# Substitutions in a minibinder against a Janthinobacterium DUF4019 protein

The target was a DUF4019 domain-containing protein from Janthinobacterium, possibly represented here by a single domain.

Target sequence: MKKIGLLSLAVLLGACDIHFGSFANDWKTADAATDVFHQYAAQGKFSAMYGMGSALMKQQQTEQEFVQAAEQGMQIYGPMKVARQLRAACFPNQVRLLYQTDFQNGKATEKLVWQVRGNKAELISYQVEPGEVDLDSLPDSSCSK

Starting 74-residue minibinder: MSPEEREELAELAREKFAELIKEHGLEDYFAENPELREEFLAVFIYNVLKGREPEEIFEEYVLGYLNPDSFYSR

Structure prediction before any mutation:
């Protein structure tokens, strides 16, 4: 007899009681971290933004490099006014967020990748691209599924 | 769906997941990352049971994870 069938039954019964609502919790954790990250950006606290980075991100970019890029971005765009989440994608222990962010001097798209374990988020990647993105070209948000 | 039908579909999903791993050349990657494999399998089964197409699920979660740029553009 197939042992896989028995294991499948046990997993399925547990899966009915174990929701993938951990993605919903992971999404909330990443949202809260992004709110803090944006607050630091609005205050010009660029070292604090870097401090939210994962070990992996800090291996790829020094604090000085990060702060210099953030200062240059502030010089070009000015202060942040409004940020709106366009999409979210959830994976095991990772949340990717896409924001449309209005600055004093222009609009940009922010791409954030958070590593989320438990109730803690650490930034893996942060990229800012000028302009807007076509919402119809984006996959649907997957974190609430 | 009956409990028996859910079990049958989950078994098919496990087999399909292994096929998709092989088709995409990911057997060694997931052998080196077994916890991640099991987490993606759980996501895969859950979505198959919700009636989603297996290839679409695999592309969205597994291939999407492995290629971050796909999230921001097609």
């Amino acid at each position: 007899m197939k042992k896989i069938g028995l294991l499948s039954l046990a997993v399925l019964l547990g899966a009915c009681d174990i929701h993938f609502g951990s993605f919903a919790n992971d999404w909330k954790t990443a949202d809260a971290a992004t709110d803090v990250f944006h607050q630091y950006a609005a205050q010009g606290k660029f070292s604090a933004m870097y401090g939210m980075g994962s070990a992996l991100m800090k291996q790829q970019q020094t604090e000085q490099e990060f702060v210099q890029a953030a200062e240059q971005g502030m010089q070009i765009y000015g202060p942040m006014k409004v940020a709106r989440q366009l999409r979210a994608a959830c994976f095991p222990n990772q949340v990717r967020l896409l924001y449309q962010t209005d600055f004093q001097n222009g609009k940009a798209t922010e791409k954030l990748v958070w590593q989320v374990r438990g109730n803690k988020a650490e930034l893996i990647s942060y990229q800012v691209e000028p302009g807007e993105v076509d919402l119809d070209s984006l996959p649907d948000s997957s974190c609430s599924k | 769906m009956s409990p028996e039908e859910r079990e049958e579909l989950a078994e098919l999903a496990r087999e399909k997941f292994a096929e998709l791993i092989k088709e995409h050349g990911l057997e060694d990657y997931f052998a080196e990352n077994p916890e991640l494999r099991e987490e993606f399998l759980a996501v895969f089964i859950y979505n198959v049971l919700k009636g989603r197409e297996p290839e679409e699920i695999f592309e969205e979660y597994v291939l999407g994870y492995l290629n971050p740029d796909s999230f921001y553009s097609r």

The site included a loop bearing the target's F20 and F23, and strands carrying F91, R96 and L98, with P92 in a connecting loop. The binder's third helix lay against F20, F23 and P92, while its fourth helix and tail met the strands. All structures and binding changes below came from computational predictions, with no measurements.

## Trial 1: E7K, G64L and Y65F

In the binder, E7 touched the target's L9, G64 and Y65 made backbone hydrogen bonds to R96, and Y65 rested on F91. With the three substitutions, predicted affinity was essentially unchanged, so the starting design was kept. The pose shifted and K7 had no steady partner, but both backbone bonds survived. L64 and F65 touched F91, and F65 reached Q94, suggesting that the tyrosine hydroxyl was dispensable.

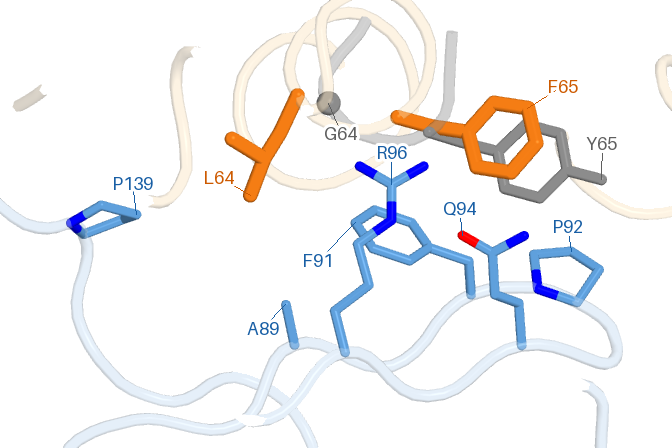
G64L and Y65F near the target's F91, Q94 and R96, with old side chains gray, new ones orange and target residues blue. Only one of the repeated predictions is pictured each time, with dashes for its possible hydrogen bonds; the description keeps to bonds found in a majority of the models.

## Trial 2: Y46V, P68W and Y72I

The binder's Y46 lay against the target's F20, while in the tail P68 grazed R96 and Y72 met L98 and K111. Predicted binding was weaker, and the variant could not be placed reliably. Losing two broad aromatic surfaces may have mattered, as might adding a bulky tryptophan.

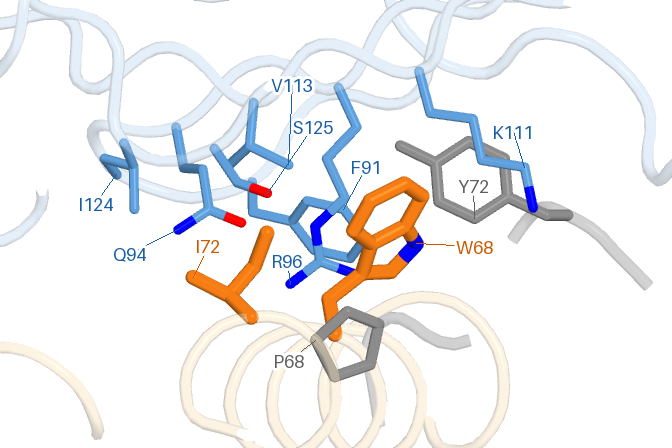
P68W and Y72I, overlaid on the earlier pose, near the target's R96 and K111.

## Trial 3: E11Y, E39F and A42D

E11, in the binder's first helix, had no steady partner; in the third, E39 touched the target's P92 and A42 touched F20. Computed binding went down sharply, leaving the pose uncertain. One possible cause was the aspartate, since burying a charge beside a phenyl ring is costly.

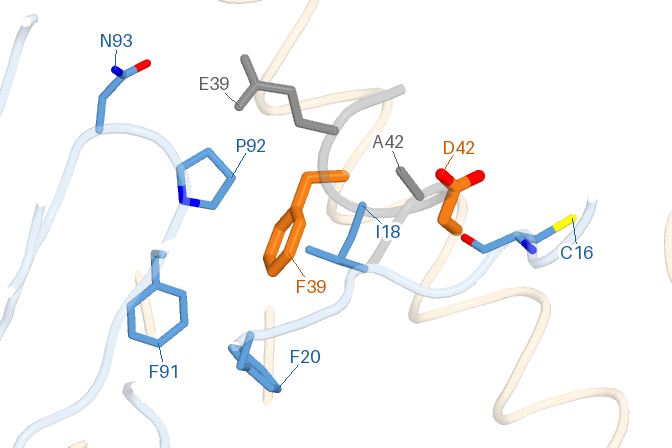
E39F and A42D near the target's F20 and P92.

## Trial 4: Y65L and N67S

The binder's Y65 covered the target's F91 and bonded to R96 through its backbone, while N67 only brushed R96. The variant was a much poorer predicted binder, with no dependable pose. Leucine may have lacked the flat face that tyrosine and phenylalanine offered F91, although N67S could also have contributed.

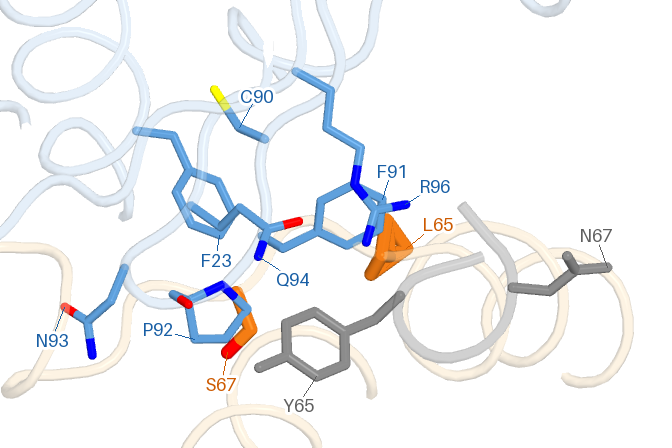
Y65L and N67S, overlaid on the earlier pose, near the target's F91 and R96.

## Trial 5: E7V, I45V and L49T

Of these binder residues, only E7 had a steady partner, the target's L9. Predicted affinity held level, and the substitutions were not retained. None of the new side chains engaged the target consistently. As in trial 1, the L9 contact appeared expendable.

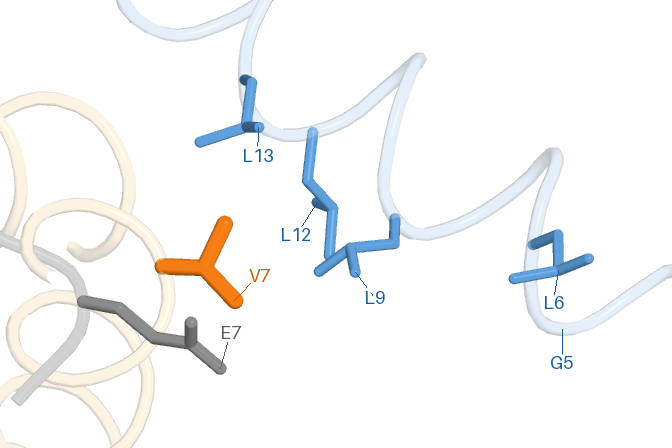
E7V near the target's L6 and L9.

## Trial 6: A42I, V43E and L49Y

On the binder's third helix, A42 touched the target's F20, V43 met both F20 and F23, and L49 had no regular contact. The substitutions were predicted to destabilize the complex, and no clear arrangement emerged. Glutamate was probably ill suited to the two nonpolar rings, and isoleucine may have crowded them.

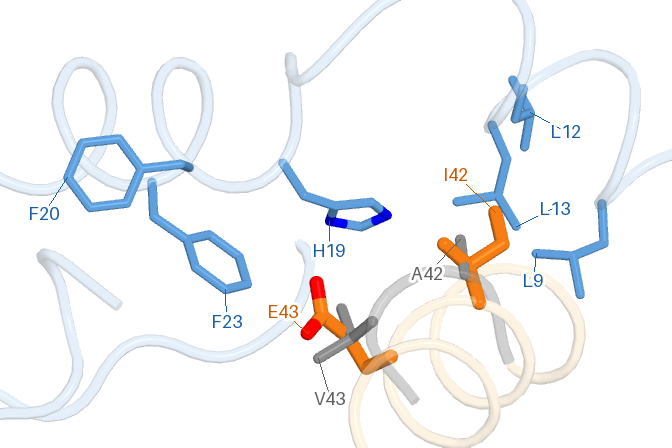
A42I and V43E near the target's F20 and F23.

## Trial 7: Y61F and Y72Q

The binder's Y61 skimmed the target's F23, C90, F91, S142 and K145, while Y72 leaned on L98 and K111. Computed binding hardly moved, and the starting design stayed. F61 still grazed F23, C90 and F91, but Q72 held no steady contact. Neither tyrosine seemed essential at this stage.

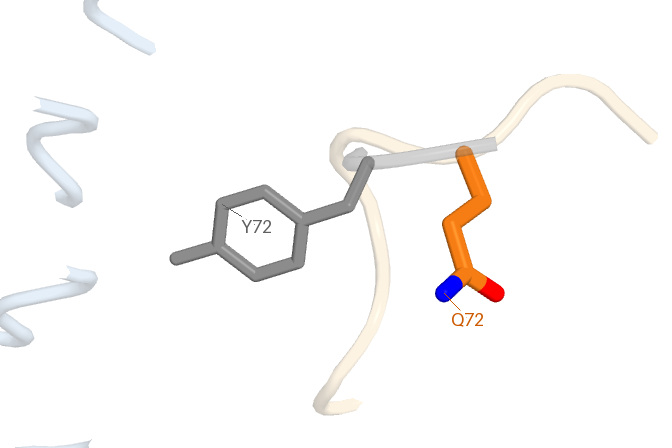
Y72Q, with the old binder overlaid on the new pose and no target residue near enough to draw.

## Trial 8: E7R, E60A and P68M

The binder's E7 touched the target's L9, E60 lightly met F91 and S142, and P68 grazed R96. Predicted affinity fell steeply, and the binder's placement became doubtful. These marginal contacts did not explain the loss, though replacing a rigid proline might have loosened the tail.

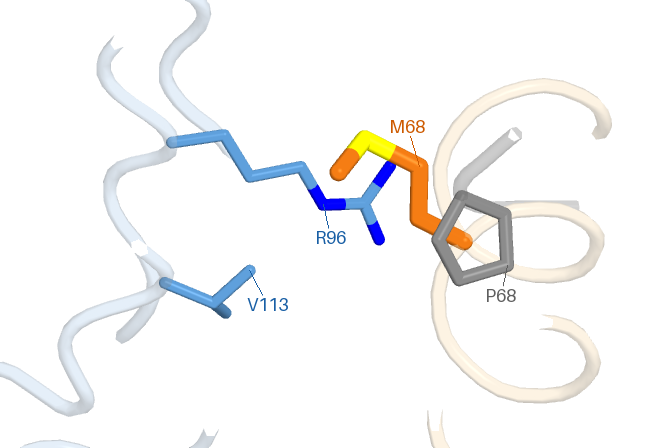
P68M, overlaid on the earlier pose, near the target's R96 and V113.

## Trial 9: E7L, F40G and Y61K

The binder's E7 met the target's L9, F40 rested on P92, and Y61 skirted the surface around F23 and K145. Predicted binding was far weaker, without a credible pose. Glycine removed a ring from P92 and tends to weaken helices, while lysine may have been repelled by K145.

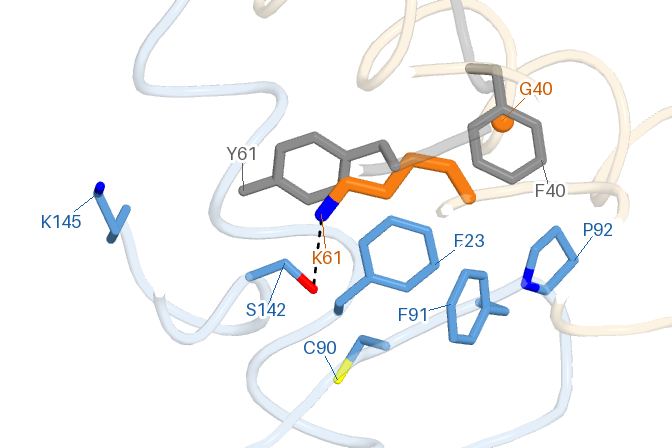
F40G and Y61K near the target's F23, P92 and K145.

## Trial 10: Y46F and Y65E

The binder's Y46 lay on the target's F20; Y65 lay on F91, with its backbone bonded to R96. Computed binding dropped heavily, and the geometry was unresolved. A carboxylate was probably a poor replacement for a ring against F91, but the hydroxyl lost from position 46 could also have mattered.

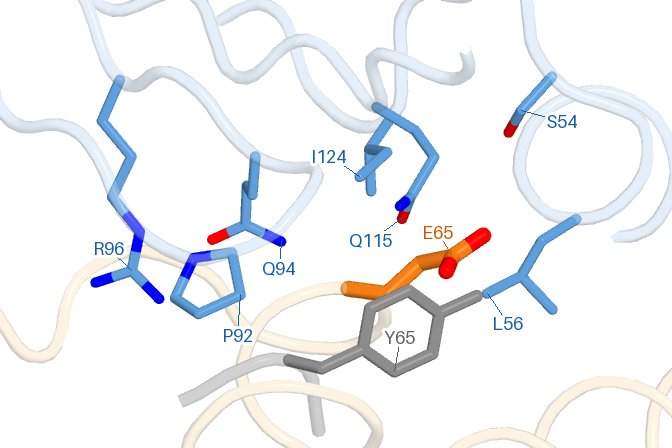
Y65E near the target's P92, Q94 and R96.

## Trial 11: Y46R and Y65S

These substitutions replaced the same binder tyrosines, which faced the target's F20 and F91. The result was a poorer predicted binder with no settled position. Neither charged arginine nor small serine was likely to reproduce the packing of one aromatic ring against another.

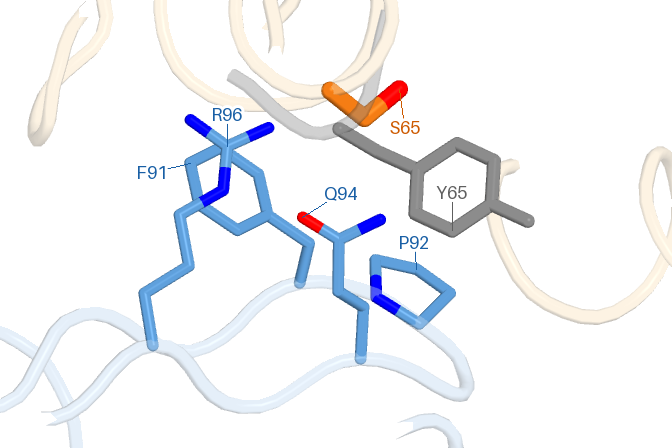
Y65S near the target's F91 and R96.

## Trial 12: E39T, V43T and G64A

The binder's E39 touched the target's P92, V43 met F20 and F23, and the G64 backbone bonded to R96. The combination was predicted to destabilize the complex severely, and no trustworthy pose resulted. Position 64 had accepted leucine, so the threonines were likelier causes. V43T, in particular, introduced a hydroxyl at a hydrophobic contact.

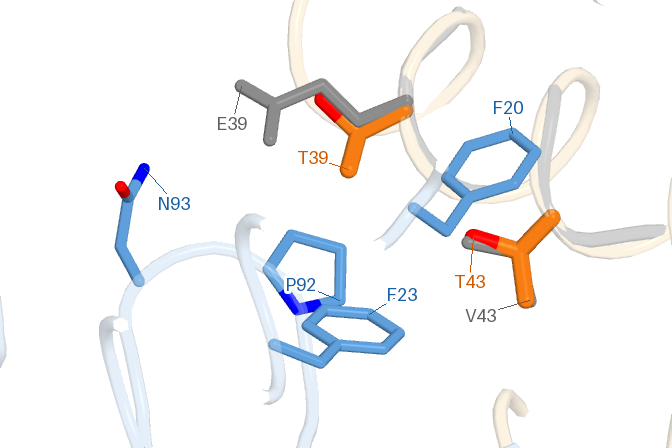
E39T and V43T, overlaid on the earlier pose, near the target's F20, F23 and P92.

## Trial 13: E39D and S70Y

The binder's E39 sat against the target's P92, whereas S70, in the tail, had no steady partner. Predicted affinity rose greatly, and this variant became the best design so far. D39 kept the P92 contact, Y70 reached P139, and Y72 gained a hydrogen bond to the backbone of L112. Tyrosine packs well on proline and may have anchored the tail, though its effect was not separated from that of E39D.

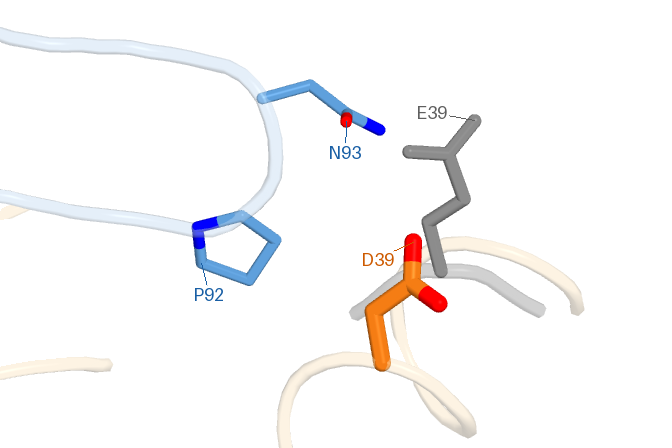
E39D near the target's P92 and N93.

## Trial 14: Y46F, Y61F and P68F

In the design carrying D39 and Y70, Y46 touched the target's F20 and G21 and hydrogen-bonded to the G21 backbone. Y61 touched F23 and bonded to the S142 backbone, while P68 brushed R96. Computed binding went down markedly, and the pose was unreliable. Phenylalanine lacks the hydroxyl for these bonds, which could explain why Y61F, tolerated before its bond formed, might now be costly. P68F was another possible cause.

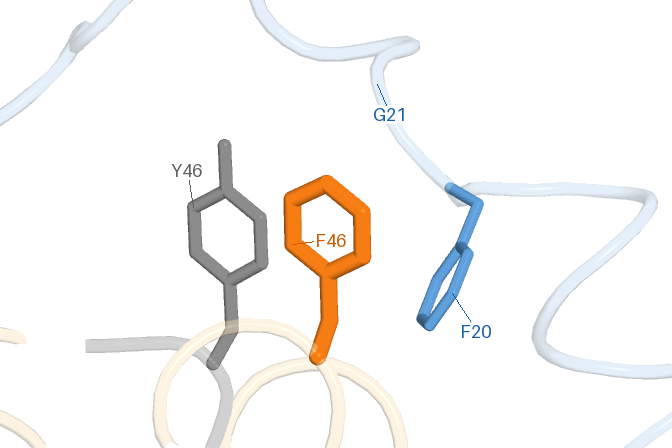
Y46F near the target's F20 and G21.

## Trial 15: P3E, F71I and Y72F

The binder's P3 had no regular contact. F71 spread over the target's R87 to A89 and R96 to L98, while Y72 met R96, L98 and K111 and bonded to the L112 backbone. Predicted binding was much stronger, and all three substitutions were carried forward.

E3 remained unengaged. I71 kept R87, A89 and R96 and reached P139; F72 gave up the hydrogen bond but added V113. The binder's Y70 also gained A89 and F91, and L36 met P92. The smaller isoleucine and less polar phenylalanine may have let the tail fit the strands more closely.

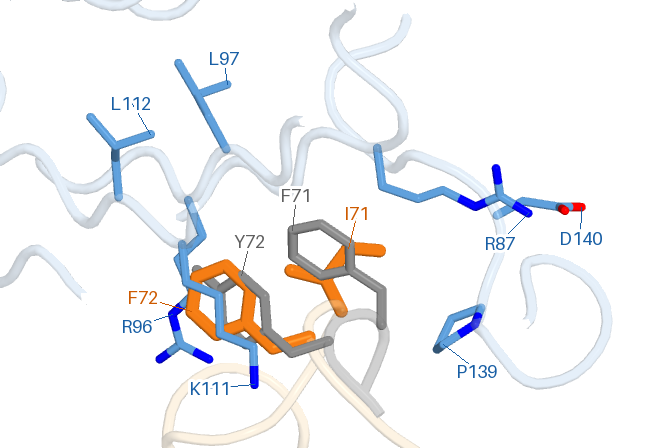
F71I and Y72F near the target's R87, R96, K111 and P139.

## Trial 16: F40A, Y61W and R74I

In the updated binder, F40 rested on the target's P92, and Y61 touched F23 and S142, bonding to the latter's backbone. R74 touched S137 and bonded to its backbone. Predicted affinity fell a long way, with no convincing pose. Alanine probably left P92 poorly covered, and the other substitutions removed hydrogen-bonding groups.

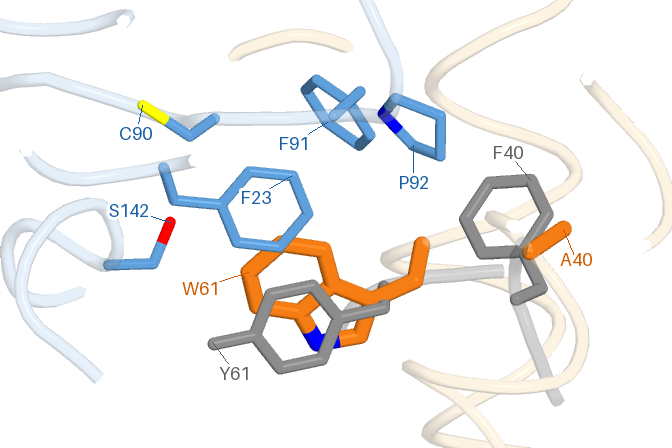
F40A and Y61W near the target's F23, P92 and S142.

## Trial 17: K16R, A42G and R74H

The binder's K16 had no steady partner, A42 now just grazed the target's C16, and R74 held S137. The substitutions were predicted to stabilize the complex, giving a new best design so far.

R16 made no steady contact, G42 brushed F20, and H74 touched S137 without the hydrogen bond. The pose shifted, restoring V43's contact with F20 and Y46's bond to the G21 backbone. Removing the alanine methyl may have let the helix settle against this loop, although no substitution was tested alone.

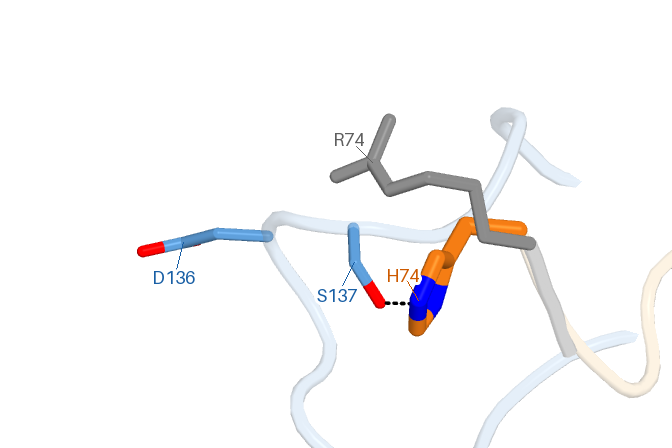
R74H near the target's D136 and S137.

## Trial 18: Y70S and H74R

The binder's Y70 lay against the target's A89, F91 and P139, and H74 touched S137. Reverting both gave weaker predicted binding, so Y70 and H74 stayed. S70 hydrogen-bonded to R96, R74 still touched S137, and I71 gained A88. However, L36 left P92 and Y61 lost its hold on S142. The new polar bond apparently did not compensate for the lost packing.

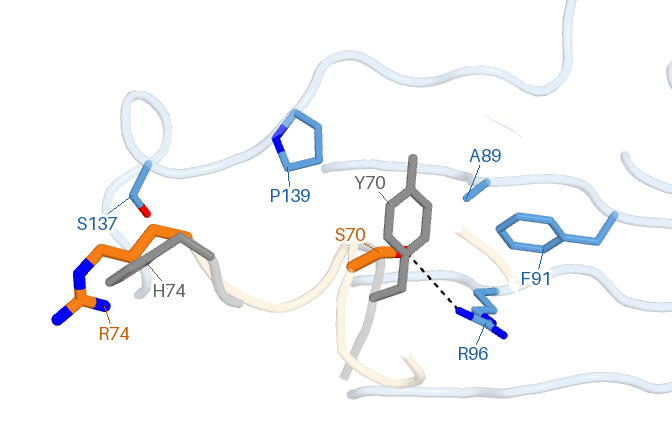
Y70S and H74R near the target's F91, R96, S137 and P139.

## Trial 19: V43F, E59K and H74R

The binder's V43 met the target's F20 and F23, E59 had no regular partner, and H74 touched S137. Computed binding went down substantially. F43 kept only F23, K59 stayed unengaged, and R74 merely brushed S137 and L138. D39 gained H19, but Y46 lost its G21 bond and Y61 left F23. The larger ring probably pushed the loop away, though the other substitutions may have shared the blame.

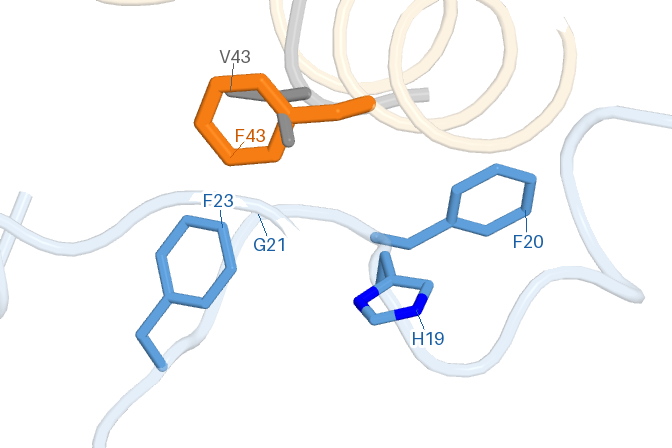
V43F near the target's F20, G21 and F23.

## What the target asks of a binder

The best design overall came from trial 17 and carried P3E, K16R, E39D, A42G, S70Y, F71I, Y72F and R74H. Its predicted binding was far stronger than that of the starting design, and its interface was modelled with confidence.

Final sequence: MSEEEREELAELARERFAELIKEHGLEDYFAENPELREDFLGVFIYNVLKGREPEEIFEEYVLGYLNPDYIFSH

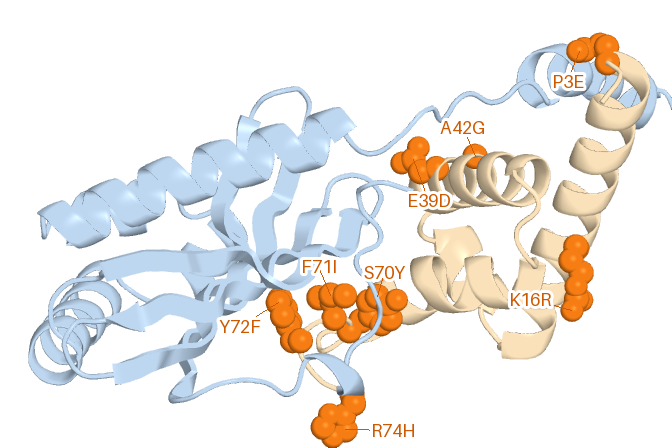
The final complex, with the target pale blue, the binder pale orange and side chains differing from the start as orange spheres.

Along the third helix, the predictions favored the binder's L36, D39 and F40 around the target's P92, a tiny residue at 42, and compact, nonpolar V43 against F20 and F23. Tyrosines at 46 and 61 combined packing with hydrogen bonds to the target's backbone at G21 and S142.

Near the strands, the predictions favored an aromatic ring at binder position 65 against the target's F91, with positions 64, 65 and 67 making backbone bonds to R96. The binder's E60 formed a salt bridge with K145. In the tail, Y70, I71 and F72 supplied hydrophobic surface to the strands and P139, and H74 met S137.

Because substitutions came in groups, the cautions are inferences. The predictions argued against polar or bulky residues at binder position 43, charge or bulk at 42, removing the rings at 40, 65 or 70, and replacing Y46 or P68.